# Fitting a nanobody to the strands and loops of PqqD

An arginine stands out from a surface rich in valine and alanine on PqqD, coenzyme PQQ synthesis protein D from Micrococcus. Our binder is a nanobody aimed at this surface. Every structure and outcome here comes from computation, with no laboratory measurement behind it.

Target sequence: MTALRRTHPVAQVLVDDPVCTVVAHVPAGRAVVLQGASEVIWHRLPAAEEPALGASQLAAELAQETGVDVVVLEQQVLDMAADLAEQGLVELL

Starting nanobody: QVQLVETGGGLVQAGGSLRLSCAASGSTSSIFQIGWFRQAPGKEREFVATILWSSGRPYYADSVKGRFTISRDNGKNMVYLQMHSLKPEDTAIYYCAAFVPVPGRPGLLEIYWGQGTQVTVSS

Numbering is sequential along each chain, without an antibody scheme. The nanobody's CDR3 loop runs beside that target arginine, Arg30, while CDR2 faces target Val13 through Asp17. Each candidate edits the parent, the best design so far, and is compared with it.

## The acidic loop and the valine face

Problem: What does p.Arg57Lys do in CDR2?

Solution: Predicted affinity increases, and this candidate becomes the parent. Both arginine and lysine form a salt bridge with target Asp16, so the contacts leave the gain unexplained.

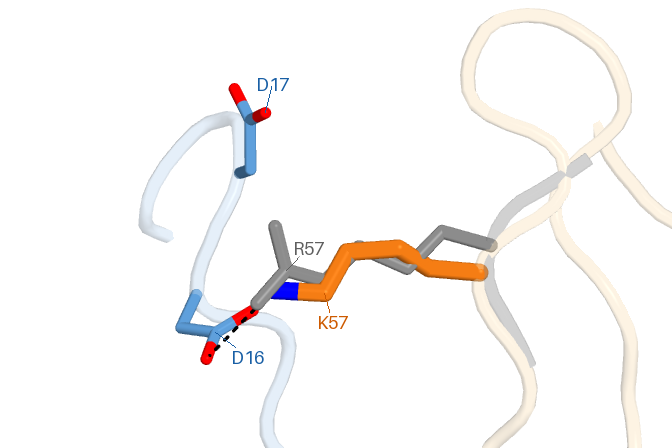
p.Arg57Lys near Asp16 and Asp17, with the old side chain gray, the new one orange and target residues blue. In every panel, a dashed line is a polar contact in that particular model; the text follows the consensus of the predictions, so the two can differ.

Problem: How does p.Phe32Leu fare in CDR1?

Solution: Predicted affinity falls sharply. Binder Phe32 rests against target Val22, whereas the leucine version has no reliable placement. Leucine is also hydrophobic, so the ring's size or flatness may matter.

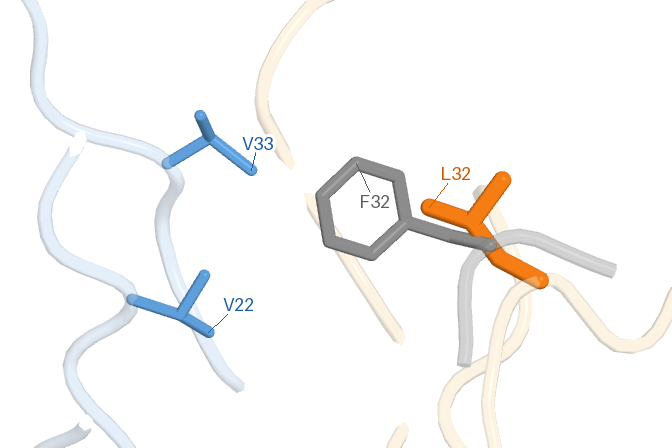
p.Phe32Leu with target Val22 and Val33.

## CDR3 along the target strand

Problem: What follows from p.Ile111Gly?

Solution: Predicted binding is reduced. Glycine keeps the backbone hydrogen bond to target Gly29 but gives up isoleucine's packing against Gly29, Arg30 and Ala31. Binder Trp113 also loses its packing with target Pro27. The backbone bond alone seems insufficient.

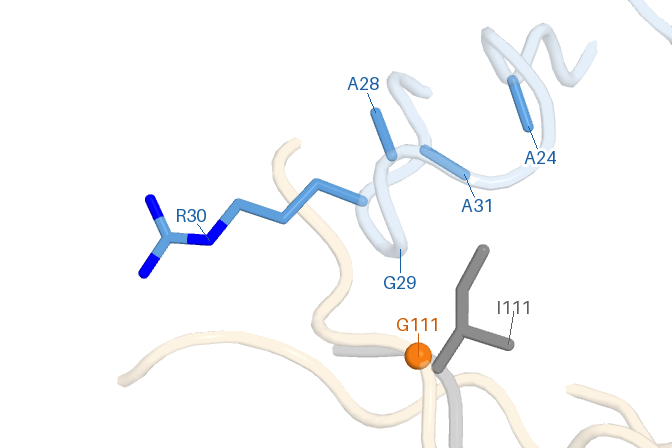
p.Ile111Gly with target Ala24 and Ala28 through Ala31.

Problem: What happens with p.Gly107Tyr, p.Leu109Tyr and p.Ile111Tyr together?

Solution: The combination is predicted to weaken binding greatly. In the parent, these positions pair their backbones with target Val33, Ala31 and Gly29, respectively. The candidate's placement is uncertain. The rings may crowd this close pairing, though none can be singled out.

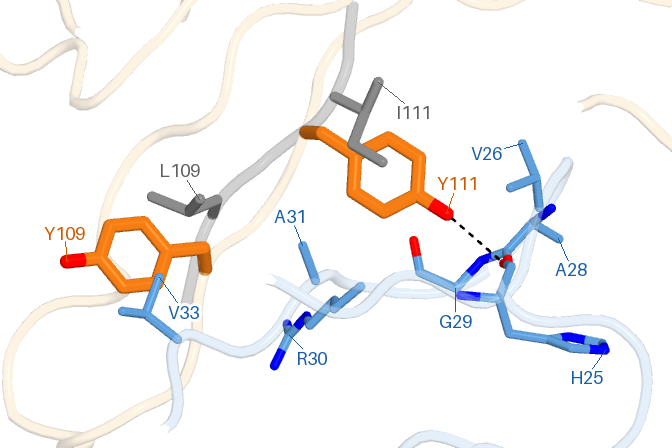
p.Ile111Tyr and p.Leu109Tyr near target Val26, Arg30, Ala31 and Val33.

## The reach of CDR2 and its neighboring loops

Problem: What does p.Ser55Asn change?

Solution: Predicted binding is improved, and the edit carries forward. Binder Ser55 only grazes target Asp17, while asparagine hydrogen-bonds to its backbone. The longer polar side chain plausibly makes that link easier.

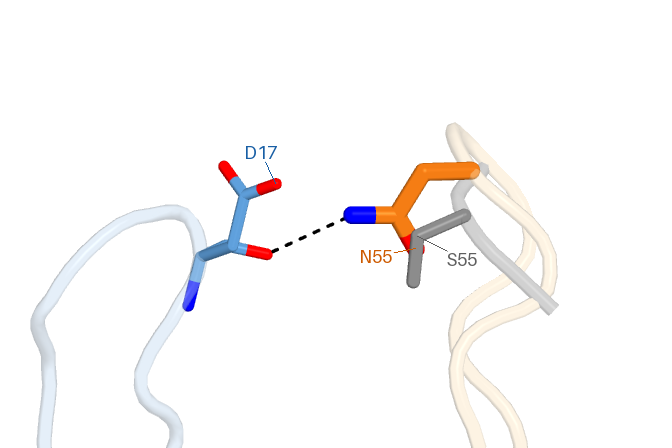
p.Ser55Asn beside target Asp17.

Problem: How do p.Leu52Val, p.Tyr59Leu and p.Gly107Trp fare?

Solution: Predicted affinity is much lower, and no dependable arrangement emerges. In the parent, Leu52 touches target Val15, Tyr59 covers Val13 and Val15 and hydrogen-bonds to Asp16, and Gly107 pairs with Val33. Shorter CDR2 side chains, a missing hydroxyl or the bulky tryptophan could each contribute.

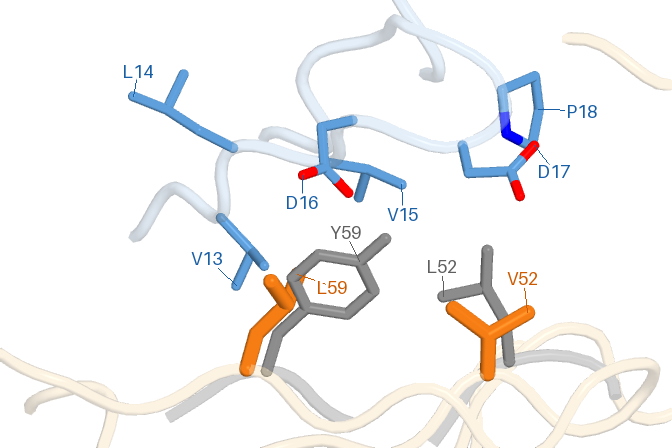
p.Tyr59Leu and p.Leu52Val beside target Val13 through Pro18.

Problem: What comes of p.Thr28Ile and p.Gln33Gly in CDR1, with p.Gly107Arg in CDR3?

Solution: Predicted affinity increases greatly, making this the parent. Binder Arg107 keeps the backbone bond to target Val33 and adds packing against it. Binder position 28 has no stable contact either way, and position 33 loses a faint touch on target Val22.

Elsewhere, binder Glu110 settles against target Arg30, and binder Arg105 no longer sits near that like charge, although binder Arg45 and Tyr59 lose some contact. The added packing and eased repulsion may help, but credit belongs to the edits jointly.

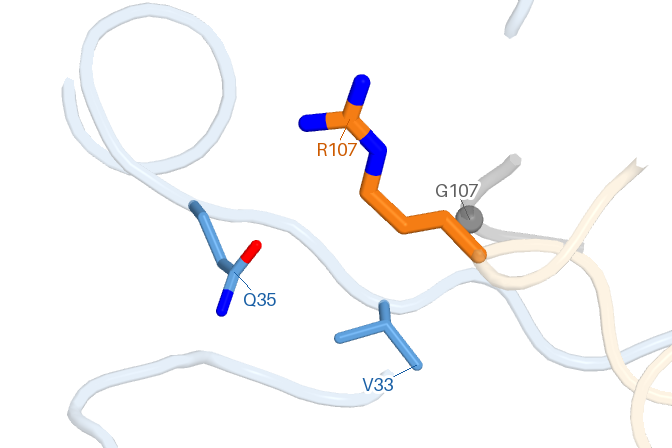
p.Gly107Arg with target Val33 and Gln35.

## Around Arg30 and Val33

Problem: What is the effect of p.Leu52Pro, p.Leu108Phe and p.Glu110Thr?

Solution: Predicted binding is greatly reduced. Binder Pro52 loses target Val15, and Thr110 loses glutamate's salt bridge and packing with target Arg30. Binder Phe108 keeps leucine's contacts with target Arg30 and Gln87 and adds Val32, but the losses apparently outweigh any benefit.

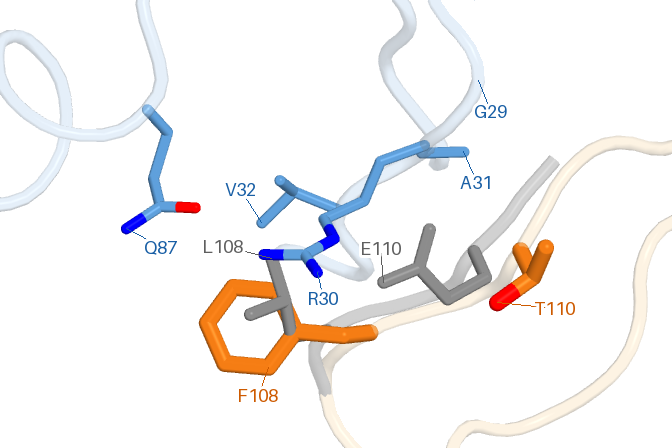
p.Leu108Phe and p.Glu110Thr near target Arg30, Val32 and Gln87.

Problem: What does p.Arg107Leu do?

Solution: Predicted binding is essentially unchanged, so the parent stays. Like arginine, leucine both pairs with the backbone of target Val33 and packs against it. The positive charge therefore seems dispensable.

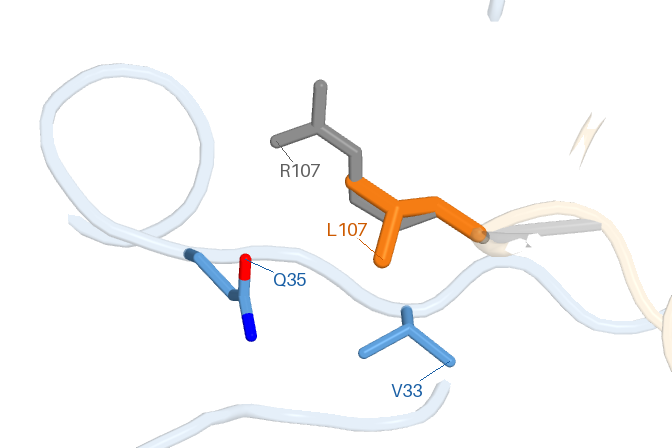
p.Arg107Leu with target Val33 and Gln35.

Problem: What happens with p.Leu52Pro, p.Leu109Thr and p.Ile111Trp?

Solution: Predicted affinity drops steeply, and the binder cannot be placed with confidence. The original side chains lie against target Val15, Ala31 and Val33, and Arg30 and Ala31, respectively. Rigid proline, polar threonine and large tryptophan could each disturb that fit.

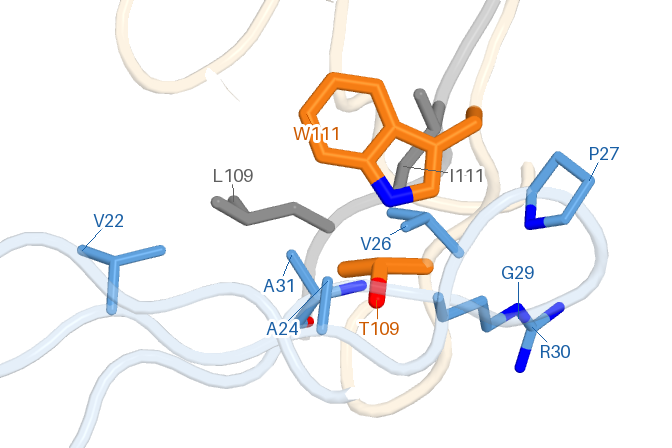
p.Leu109Thr and p.Ile111Trp, laid onto the parent's pose, near target Val22, Val26, Arg30 and Ala31.

## Asp16 and the central valines

Problem: How does p.Lys57Gln fare?

Solution: Predicted affinity decreases. Neutral glutamine makes no lasting target contact, where lysine forms a salt bridge with target Asp16. Since arginine also forms that bridge, positive charge appears useful here.

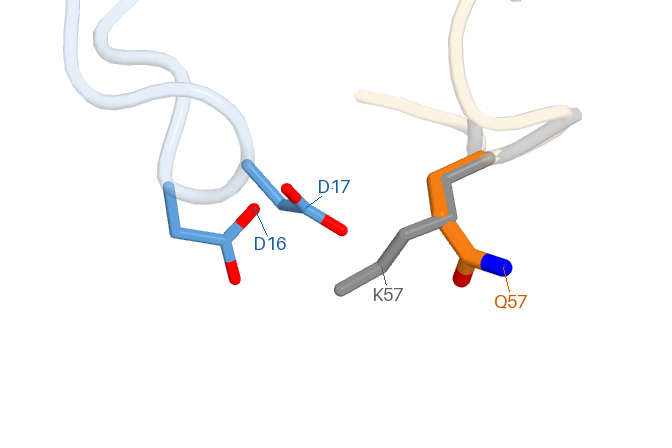
p.Lys57Gln with target Asp16 and Asp17.

Problem: What does p.Phe32Leu do in the present parent?

Solution: It is predicted to weaken binding severely. Binder Phe32 now spans target Val22 and Val33, and leucine holds neither. Binder Leu52 and Asn55 also lose their contacts with target Val15 and Asp17, suggesting that the ring helps seat CDR2.

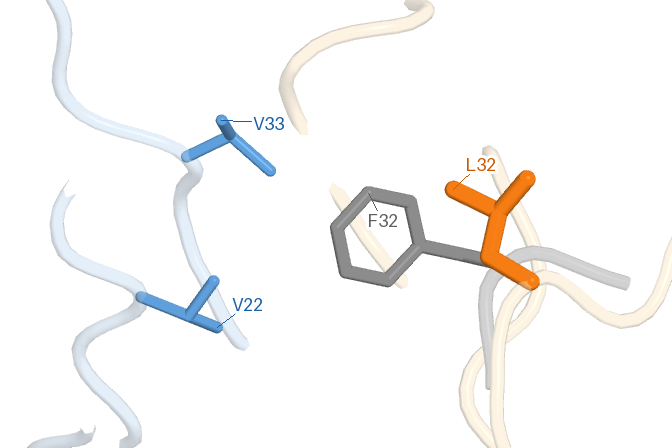
p.Phe32Leu in the present parent, with target Val22 and Val33.

Problem: What follows from p.Phe32Ser, p.Arg107Lys and p.Leu109Arg?

Solution: Predicted affinity is far lower. Binder Ser32 loses target Val22 and Val33, and Lys107 keeps its backbone bond to Val33 but no packing. Binder Arg109 preserves leucine's contacts, while Leu108 slips off target Arg30. Given the leucine results at position 32, the missing ring is a likely contributor.

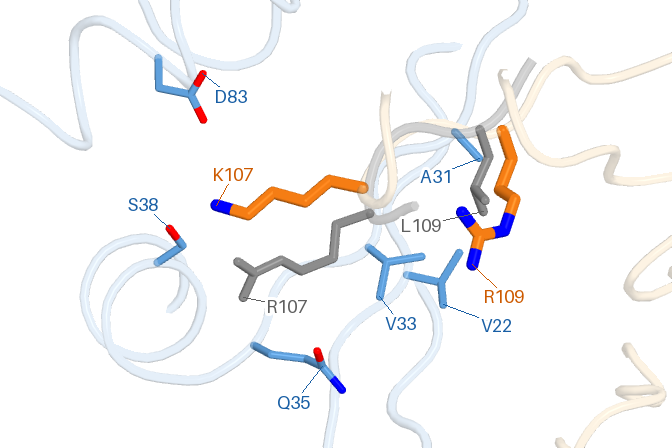
p.Leu109Arg and p.Arg107Lys near target Val22, Ala31, Val33 and Asp83.

Problem: How do p.Tyr59Lys, p.Val102Tyr and p.Leu109Met fare?

Solution: Predicted binding is strongly reduced, with no trustworthy pose. In the parent, Tyr59 engages target Val13, Val15 and Asp16, Val102 brushes Arg30, and Leu109 engages Ala31 and Val33. Lysine may cover valines poorly, but the edits cannot be separated.

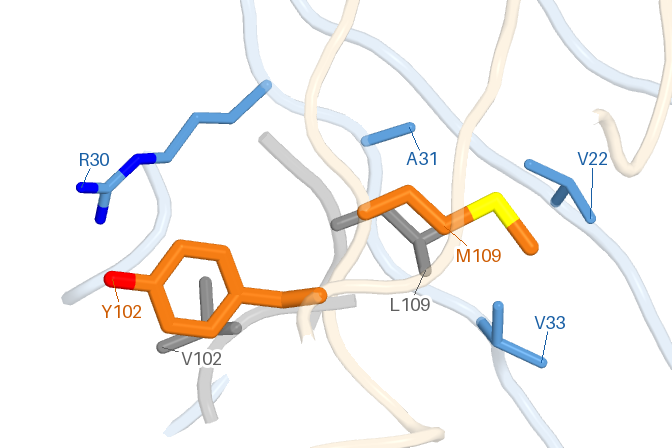
p.Leu109Met and p.Val102Tyr with target Val22, Arg30, Ala31 and Val33.

## Side chains flanking the strands

Problem: What comes of p.Leu52Ile, p.Asn55Ser and p.Leu108Ala?

Solution: Predicted affinity is lower. Binder Ile52 retains target Val15, and Ser55 here manages the backbone bond to Asp17, so that bond does not require asparagine. Binder Ala108 loses target Arg30 and Gln87, and Glu110 loses its packing with Arg30. Thinner cover around that arginine may outweigh contacts gained elsewhere.

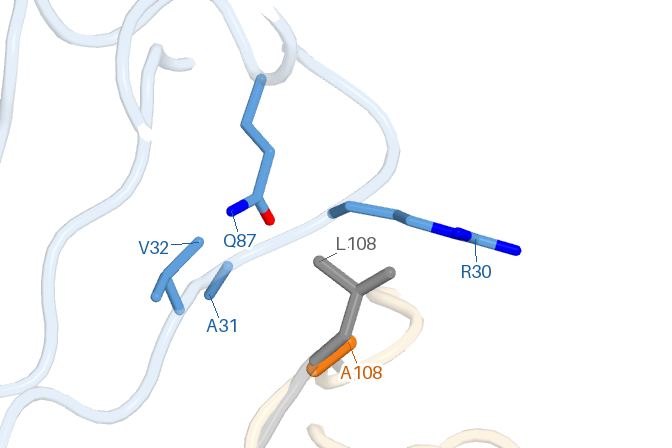
p.Leu108Ala with target Arg30, Ala31, Val32 and Gln87.

Problem: What does p.Ile111Trp do alone?

Solution: Predicted affinity decreases markedly. Tryptophan fails to keep isoleucine's contacts with target Arg30 and Ala31. The binder shifts, pulling Phe32 and Leu52 off their target valines. With glycine also disfavored, this position seems to suit a medium-sized side chain.

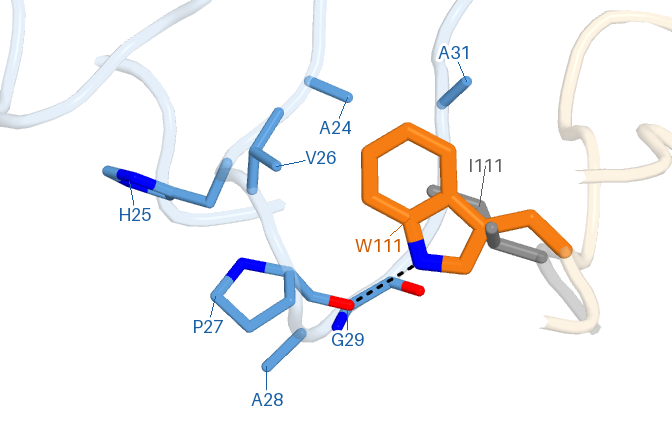
p.Ile111Trp beside target Ala24 through Gly29 and Ala31.

Problem: What happens with p.Leu52Pro, p.Arg107Ala and p.Glu110Asp?

Solution: These edits are predicted to weaken binding substantially. Binder Pro52 loses target Val15, Ala107 keeps only the backbone bond to Val33, and Asp110 keeps only the salt bridge to Arg30. Binder Leu108 also leaves Arg30. Polar links survive, pointing to lost packing as a cause.

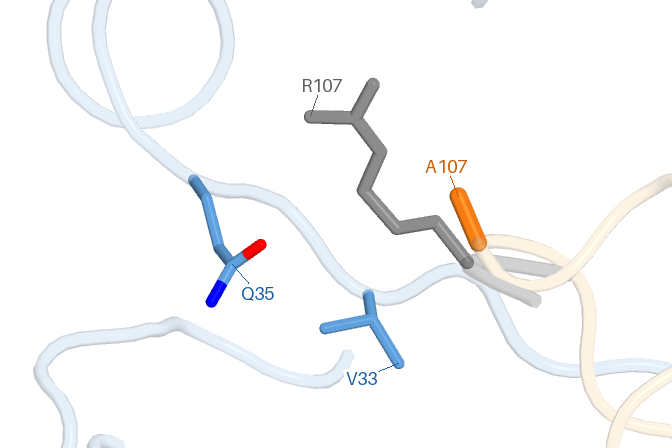
p.Arg107Ala with target Val33 and Gln35.

Problem: What is the effect of p.Asn55Phe, p.Leu108Ser and p.Leu109Val?

Solution: Predicted affinity is much lower, and the nanobody docks differently. Binder Phe55 trades target Asp17 for Asp79, Met80 and Asp83. Binder Ser108 and Val109 leave the Arg30 to Val33 stretch, grazing target Arg44 and meeting Val40, respectively. Together the edits seem to undermine the original fit.

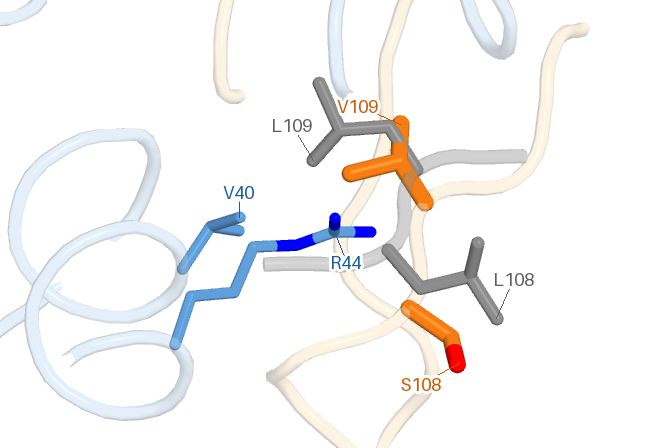
p.Leu109Val and p.Leu108Ser, with the parent laid onto the new pose, near target Val40 and Arg44.

Problem: What does p.Val102Ile change?

Solution: Predicted affinity is about the same, and the edit is not kept. Isoleucine turns valine's light touch on target Arg30 into fuller packing, with no evident benefit.

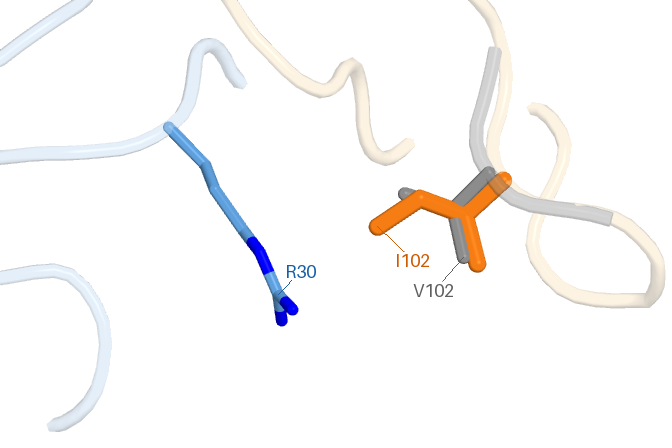
p.Val102Ile beside target Arg30.

## The whole interface

The best design carries p.Thr28Ile, p.Gln33Gly, p.Ser55Asn, p.Arg57Lys and p.Gly107Arg. Its predicted affinity is far higher than the starting nanobody's, and its interface is confidently modelled.

Final nanobody: QVQLVETGGGLVQAGGSLRLSCAASGSISSIFGIGWFRQAPGKEREFVATILWSNGKPYYADSVKGRFTISRDNGKNMVYLQMHSLKPEDTAIYYCAAFVPVPGRPRLLEIYWGQGTQVTVSS

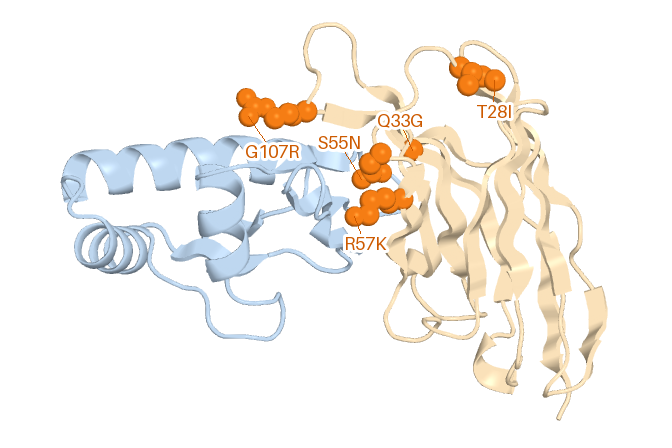
The final complex, with the target pale blue, the binder pale orange and side chains that differ from the start as orange spheres.

The predictions favor a CDR3 whose backbone pairs with target Ala31 and Val33, backed by close packing. At binder position 107, arginine or leucine serves. Medium-sized hydrophobic Ile111 suits target Arg30 and Ala31. Leu108, Leu109 and acidic Glu110 complete this patch, though the evidence for them comes from combined edits.

On the target's valines, the models favor aromatic Phe32 and keep Leu52 and Tyr59, the latter pair also tested only in combinations. The target's acidic loop favors positive Lys57 at Asp16 and polar Asn55 at Asp17. The binder's unedited Phe37, Phe47, Phe99 and Trp113 supply further hydrophobic cover.

The predictions argue against shrinking binder Phe32, neutralizing position 57, or putting glycine or tryptophan at 111. Proline at 52 and several aromatic additions at once along CDR3 also look unpromising.